The target is a DUF2922 domain-containing protein from Thermotoga.

Target sequence: MKRLYMDFYNEAEGKRRRIIVNSPADGLTADQVQTAMQTLLDSKVLEGYAIDRAVIVETNSNEFFDLIH

Starting antibody Fv, with VH and VL each numbered sequentially: VH: EVQLVQSGAEVKKPGASVKVSCKASGYTFTSGSIHWVRQAPGQGLEWIGGIALKVGGIKYRQKFQGRVTMTADTSTSTVYMELSSLRSEDTAVYYCAREPGYDDGGSAGNYIDVWGQGTLVTVSS VL: DVQVTQSPSSLSASVGDRVTITCRSSQSIGDWIQFADLSWYLHKPGKAPQLLIYEEITRASGVPDRFSGSGSGTDFTLTISSLQPEDFATYYCMQDYESSLTFGQGTKVEIK

Here is the predicted structure of the unmutated complex.
Amino acid sequence: MKRLYMDFYNEAEGKRRRIIVNSPADGLTADQVQTAMQTLLDSKVLEGYAIDRAVIVETNSNEFFDLIH
Amino acid sequence: EVQLVQSGAEVKKPGASVKVSCKASGYTFTSGSIHWVRQAPGQGLEWIGGIALKVGGIKYRQKFQGRVTMTADTSTSTVYMELSSLRSEDTAVYYCAREPGYDDGGSAGNYIDVWGQGTLVTVSS
Amino acid sequence: DVQVTQSPSSLSASVGDRVTITCRSSQSIGDWIQFADLSWYLHKPGKAPQLLIYEEITRASGVPDRFSGSGSGTDFTLTISSLQPEDFATYYCMQDYESSLTFGQGTKVEIK
């Protein structure tokens, strides 16, 4: 399963918000993600937030061990 | 180890007030939020309000606005919830609960990771 | 304000059964997009609630892998793949939006 995490930060309130996109399109570029995050920032629910980071996470059921991390 | 330890059970009469304490340990006290949640007999979990300790922001559920006061003492790492004008339907177990906040490694938060043991408040005539 | 509706309100099951509990949020920002603010809790009488799942799918430390979360948009599911004797409890979903917590009404899982 593949998810895109888009993280935002509000320094004045010391808070973070994460928005999750399930099954993001293959071949997403950093520019496309930044544009989508800027569009979300223009909404009322993210007032006072700034773009922090974005990451694609893919979870597979084949990991048997992670002894280091 | 993050821990929240609450004050003991209380028995009150209608019209009185109760003040429940919640002492936090094992983390930087001002890094997150403390919420209060109750469960009356036969009922589900009900959020009362919360305090964001870094900035001192307080939110109360509208139902409790005017009857609840939340305060914090950073010197003792303790949060208090005072509920006034008690009625029999305020009989419940009251929990304090930590929402992790921003730290150096930063999680997004938006969930409760640690709960206090609960404080039974009984309101009876 | 956001409403969170949980179903069923109760169910009876046997040890070894697969159990599914559903939570629906009234808030939507799209079909495949949501805030990472929905979590699941287990609550037994006389004990504090316990975190099971946060950010819809992420299992908390020490929680057995028979517990899994899924969903997107407004519909979210907690699944217990093979019910154990210690899993008979009341389960709650919770959404933390705009620093206000909203709990579902709970699902009591009882032994058949």

None of these binders was made or tested, so every structure and binding effect is a prediction.

## Design 1: VL W32Q

Q: VL W32, in CDR-L1, makes a backbone-to-backbone hydrogen bond with target N22. Say we engineer W32Q into the binder. Is the prediction a gain, a loss, or no real change in binding?

A: A gain. Glutamine keeps the backbone bond and also rests against N22. A smaller, polar side chain probably suits this polar neighbor better than a bulky indole does. This design becomes the parent, the best so far, on which further swaps are made and judged.

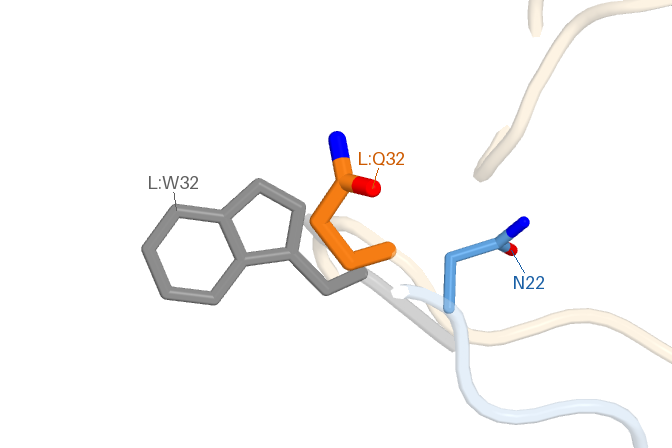
VL W32Q beside target N22, with the old side chain in gray, the new one in orange and the target's residues in blue. Each close-up shows one of several predicted models, with close polar atoms joined by dashes; the text follows the consensus of the predictions, so the two can differ.

## Design 2: VL Y54N

Q: Framework residue VL Y54 has no consistent contact with the target. Is Y54N neutral as far as predicted binding goes?

A: Yes, about neutral. Asparagine finds no lasting partner either, which may be why the swap matters so little. Elsewhere, VH N110 gains a hydrogen bond to the backbone of target R16, without evident benefit. The parent keeps its tyrosine.

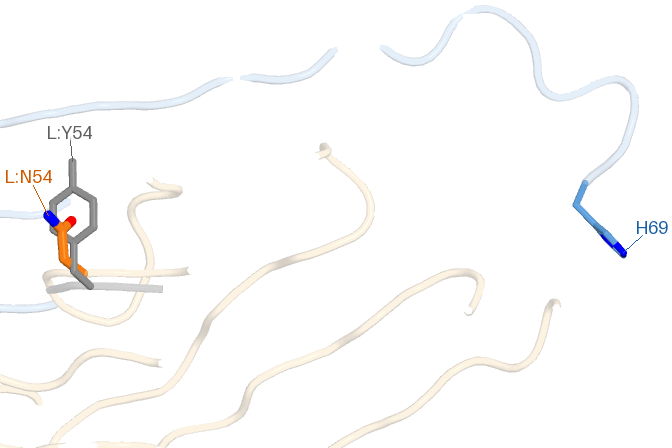
VL Y54N, shown with target H69.

## Design 3: VL I33T/S99K

Q: VL I33 in CDR-L1 lies against target I19 and V21, and VL S99 in CDR-L3 hydrogen-bonds to target K15. Is the I33T/S99K variant expected to bind worse than the parent?

A: Yes, far worse. No reliable bound structure emerges, so there are no new contacts to read. Threonine may cover the hydrophobic strand residues poorly, and lysine may repel K15, but we cannot separate the two effects.

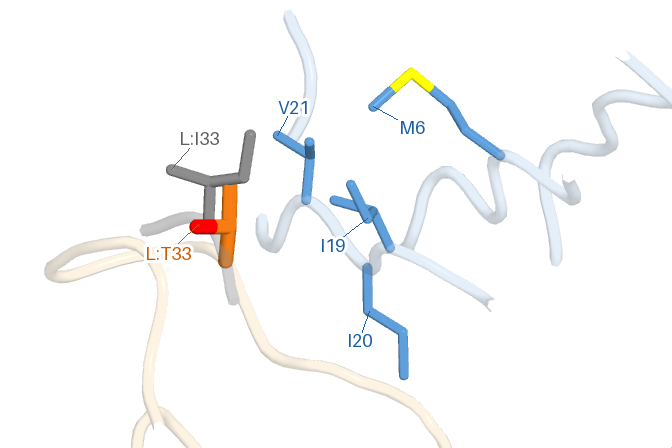
VL I33T, shown with target M6, I19, I20 and V21.

## Design 4: VL I29L/I57F

Q: VL I29 in CDR-L1 touches target I19, and VL I57 in CDR-L2 touches target R3. Say we introduce I29L/I57F. Should we expect a gain, a loss, or no real change?

A: A gain, and both swaps pass into the parent. Leucine still meets I19, while phenylalanine spans target R3 and I20. VL Q34 adds a hydrogen bond to the I20 backbone, and VH G106 loses one to target R16. The ring plausibly covers more of the target's sheet, though neither swap is tested alone.

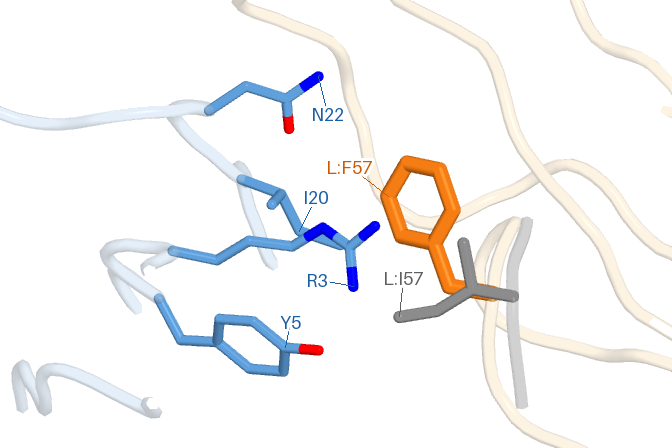
VL I57F, shown with target R3, Y5, I20 and N22.

## Design 5: VH Y102L/VL F57R

Q: VH Y102 in CDR-H3 leans on target R16, and VL F57 covers target R3 and I20. Is VH Y102L/VL F57R neutral for modelled binding?

A: No, it is highly detrimental. Leucine contacts target G14, K15 and R16, with a backbone bond to G14, while arginine brings a positive charge close to R3. Salt bridges form elsewhere, but VL F35 loses target L46. Charge repulsion and the removal of aromatic rings are both plausible causes.

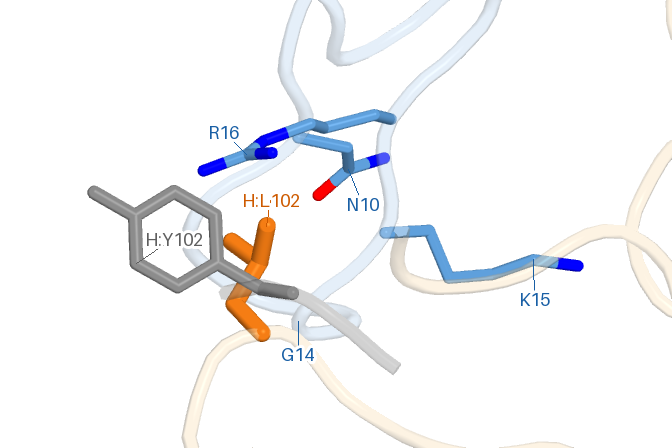
VH Y102L, shown with target N10, G14, K15 and R16.

## Design 6: VL I33Y

Q: VL I33 sits on target I19 and V21. Is the I33Y variant predicted to be a worse binder than the parent?

A: Yes, much worse. Tyrosine keeps those partners and also reaches target M6 and L40. However, VL Q32 loses its backbone bond and packing with target N22, and VL Q34 loses a hydrogen bond to target I20. The large ring seems to win its extra reach by displacing its neighbors in the loop.

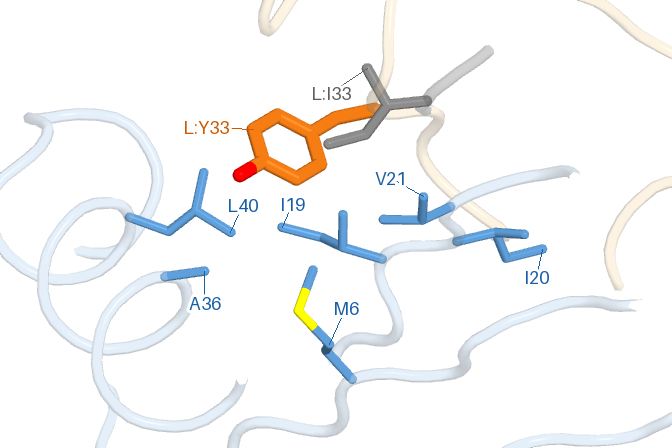
VL I33Y, shown with target M6, I19, I20, V21, A36 and L40.

## Design 7: VL Q32N

Q: VL Q32 engages target N22 through both backbone and side chain. Say we shorten it with Q32N. Gain, loss, or no real change in computed binding?

A: No real change, so glutamine stays. Asparagine keeps only the backbone bond, while VH G106 regains its bond to target R16. Glutamine's side-chain contacts therefore look dispensable, suggesting that W32Q helps mainly by replacing tryptophan with something smaller and polar.

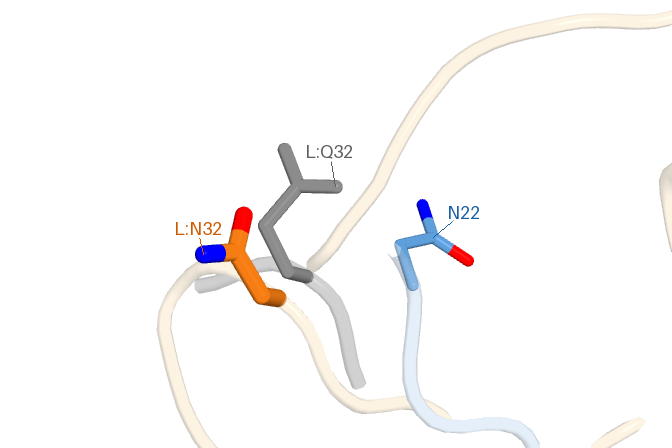
VL Q32N, shown with target N22.

## Design 8: VL A36Y

Q: VL A36 in CDR-L1 pairs its backbone with target R18 and nestles against target R18 and I20. Is A36Y predicted to be a neutral change?

A: No, it is severely detrimental. The variant cannot be placed on the target with confidence. Where two backbones run this close, there is probably room for a methyl group but not for a phenol ring.

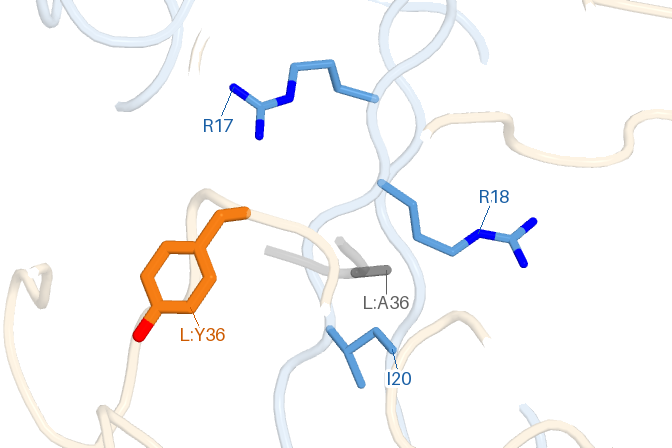
VL A36Y laid onto the parent's pose, with target R17, R18 and I20.

## Design 9: VH E99Q

Q: VH E99 in CDR-H3 forms a salt bridge with target K15. Should we expect the E99Q variant to bind worse than the parent?

A: Yes, far worse. Glutamine only grazes K15, and CDR-L1 loses contacts with target I20, N22 and L46. VL D96 picks up a salt bridge to K15 without rescuing the design. Because glutamine is nearly the same shape as glutamate, the missing negative charge is the likely cause.

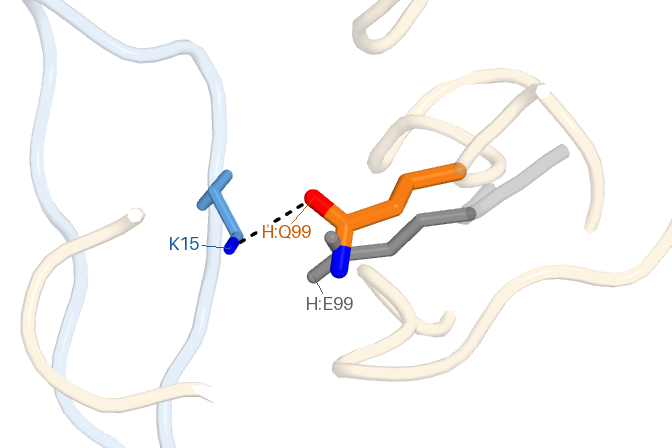
VH E99Q, shown with target K15.

## Design 10: VL E56I

Q: VL E56 in CDR-L2 pairs with target R3 in the starting design but has no stable partner in the parent. Say we build in E56I. Gain, loss, or no real change in predicted binding?

A: A gain, and the parent takes on this swap. Isoleucine merely brushes target I20, while target K15 gains a hydrogen bond from VH N110 and a salt bridge from VL D96. The local contact does not explain the result, so the benefit may be indirect.

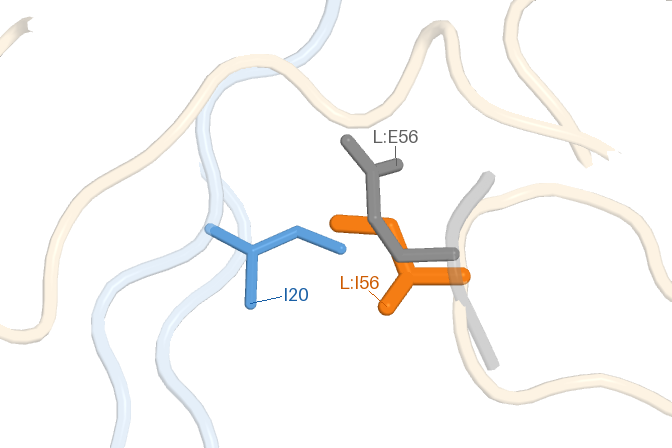
VL E56I, shown with target I20.

## Design 11: VH V55Q/VL L29W

Q: VH V55 in CDR-H2 touches target E13, and VL L29 touches target I19 and V45. Is VH V55Q/VL L29W neutral for computed binding?

A: No, it is strongly detrimental. Glutamine contacts target E13 and G14, while tryptophan keeps V45 but loses I19. VL Q32 gives up contacts with target N22, and VL I33 comes off target V21. Tryptophan's bulk may distort CDR-L1, although the VH swap could also contribute.

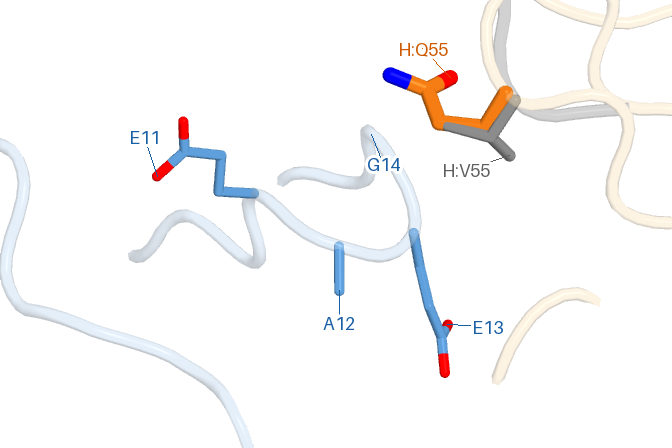
VH V55Q, shown with target E11, A12, E13 and G14.

## Design 12: VL A36V

Q: VL A36 lies against target R18 and I20, with a backbone bond to R18. Is the A36V variant modelled as a worse binder than the parent?

A: Yes, by a wide margin. Valine preserves those contacts, but VH G106 loses its bond to R18, VL E55 its packing on R18, and VH A108 its packing on target R16. Together with A36Y, this suggests a space so tight that even modest bulk shifts other loops.

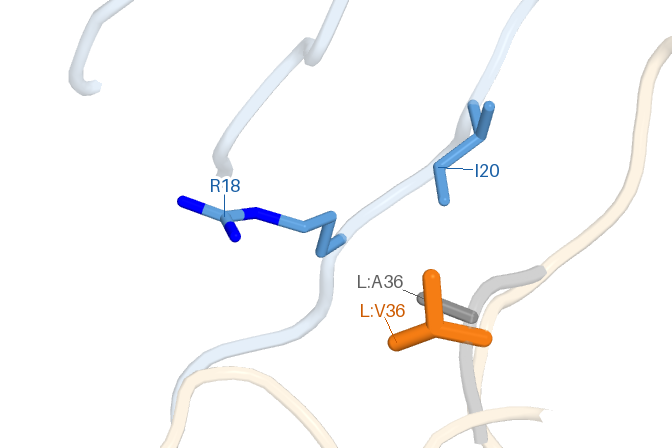
VL A36V, shown with target R18 and I20.

## Design 13: VL L29R

Q: VL L29 rests on the hydrophobic target residues I19 and V45. Say we make L29R. Is the prediction a gain, a loss, or no real change?

A: A loss. Arginine leaves those partners and ends up near target R17, and VL Q32 loses its hydrogen bonding to target N22. Some contacts form elsewhere, but trading hydrophobic packing for neighboring positive charges probably outweighs them.

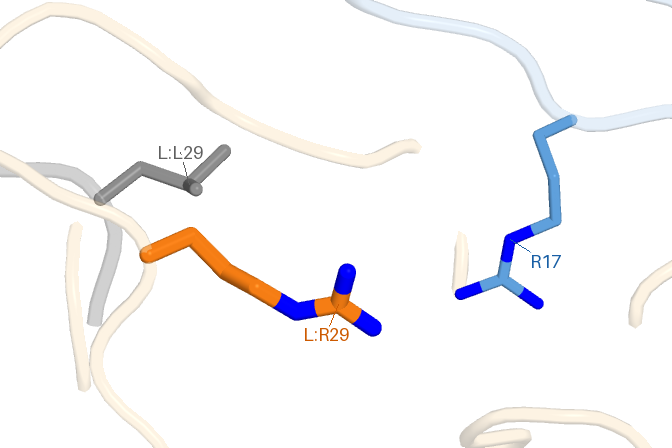
VL L29R with target R17, the parent laid onto the variant's pose.

## Design 14: VH Y102Q/VL D37Y

Q: VH Y102 lies against target R16, and VL D37 in CDR-L1 forms a salt bridge with target R17. Is VH Y102Q/VL D37Y neutral as far as predicted binding goes?

A: No, it is very detrimental. Glutamine leaves R16 and hardly reaches target G14. The new tyrosine touches and hydrogen-bonds to R17 but cannot balance its charge, and VL F35 loses target R17 and L46. Either swap could be responsible.

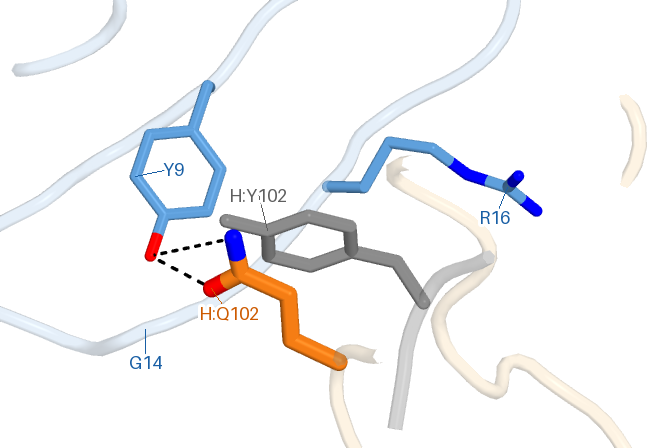
VH Y102Q, shown with target Y9, G14 and R16.

## Design 15: VH G105Y

Q: VH G105 in CDR-H3 makes only glancing contact with target R53. Is the G105Y variant expected to bind worse than the parent?

A: No, it is about equivalent, and the parent is unchanged. Tyrosine makes no persistent contact with the target. Its ring presumably has free space here, where it neither clashes nor helps.

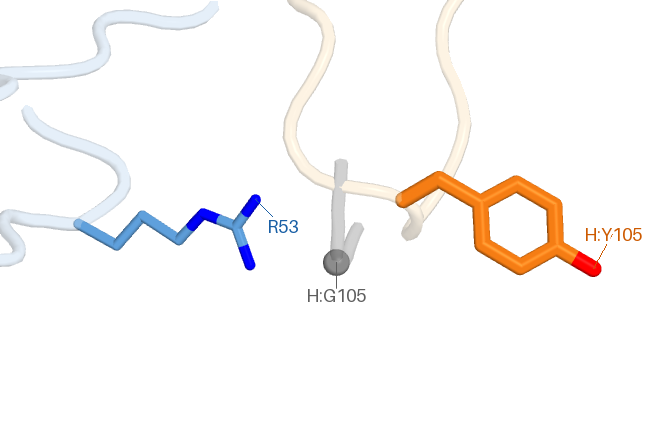
VH G105Y, shown with target R53.

## Design 16: VL Y97E

Q: VL Y97 in CDR-L3 rests against target R17. Say we engineer in Y97E. Gain, loss, or no real change in modelled binding?

A: No real change, so tyrosine stays. The new glutamate scarcely meets R17. Its neighbor VL E98 forms a salt bridge there and engages target Y49, while VH N110 and VL D96 let go of target K15. The gains and losses appear to cancel.

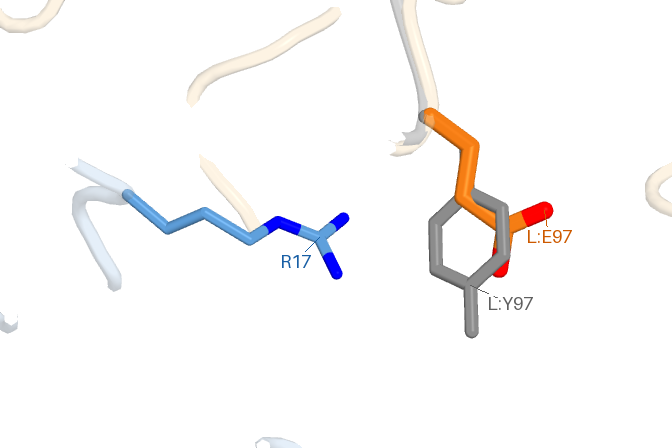
VL Y97E, shown with target R17.

## Design 17: VL F35E

Q: VL F35 in CDR-L1 sits among target R17, I19, V45 and L46. Is F35E a neutral change for predicted binding?

A: No, it is highly detrimental. Glutamate forms a salt bridge with R17 but abandons the hydrophobic residues, and VL L29 also loses V45. A charge pair apparently cannot replace a ring that fills the space between the target's strand and loop.

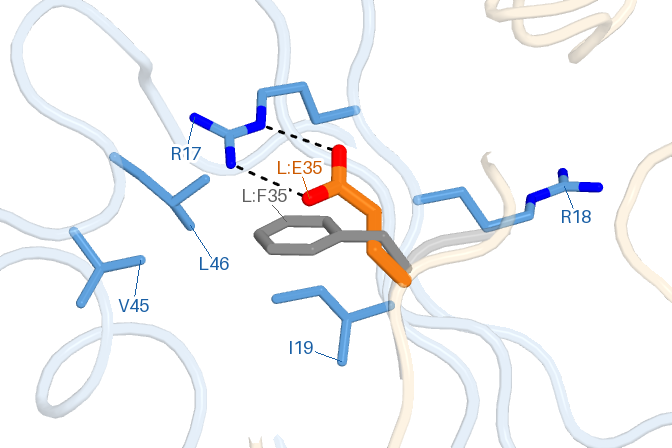
VL F35E, shown with target R17, R18, I19, V45 and L46.

## What this target wants

The best design overall carries VL I29L/W32Q/E56I/I57F and is predicted to bind far better than the start, with a confidently modelled interface.

Its sequence: VH: EVQLVQSGAEVKKPGASVKVSCKASGYTFTSGSIHWVRQAPGQGLEWIGGIALKVGGIKYRQKFQGRVTMTADTSTSTVYMELSSLRSEDTAVYYCAREPGYDDGGSAGNYIDVWGQGTLVTVSS VL: DVQVTQSPSSLSASVGDRVTITCRSSQSLGDQIQFADLSWYLHKPGKAPQLLIYEIFTRASGVPDRFSGSGSGTDFTLTISSLQPEDFATYYCMQDYESSLTFGQGTKVEIK

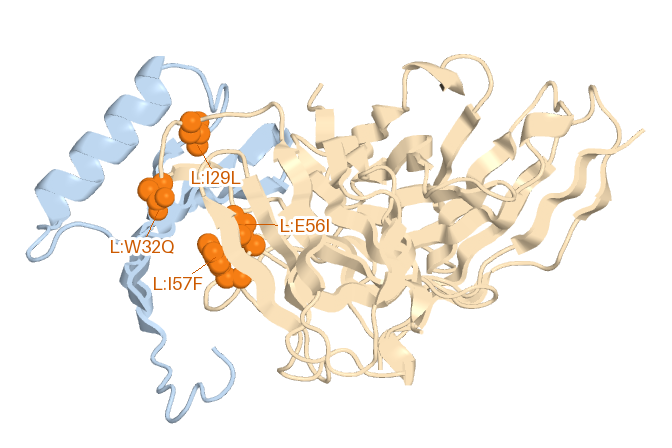
The whole final complex, with the target in pale blue, the binder in pale orange and the side chains that differ from the start as orange spheres.

The predictions favor a CDR-L1 that runs along the target's strand, with the backbones of VL Q32, Q34 and A36 bonded to target N22, I20 and R18. Among the side chains tried, they prefer a polar amide at VL 32 and alanine at VL 36. The target's hydrophobic patch of I19, V21, V45 and L46 is best served by a medium aliphatic residue at VL 29, isoleucine at VL 33 and phenylalanine at VL 35. In CDR-L2, isoleucine is favored at VL 56, as is phenylalanine at VL 57, though the latter's support comes only from paired swaps.

Around this core, the predictions favor acidic partners for the target's basic residues, most clearly VH E99 for target K15. The best design also pairs VL D37 with target R17 and VL E55 with target R18, and lays VH Y102 against target R16, though no swap isolates these roles.

The predictions argue against extra bulk at VL 33 or 36, positive charge near target R17 and perhaps R3, and new contacts that come at the cost of backbone pairing or hydrophobic packing.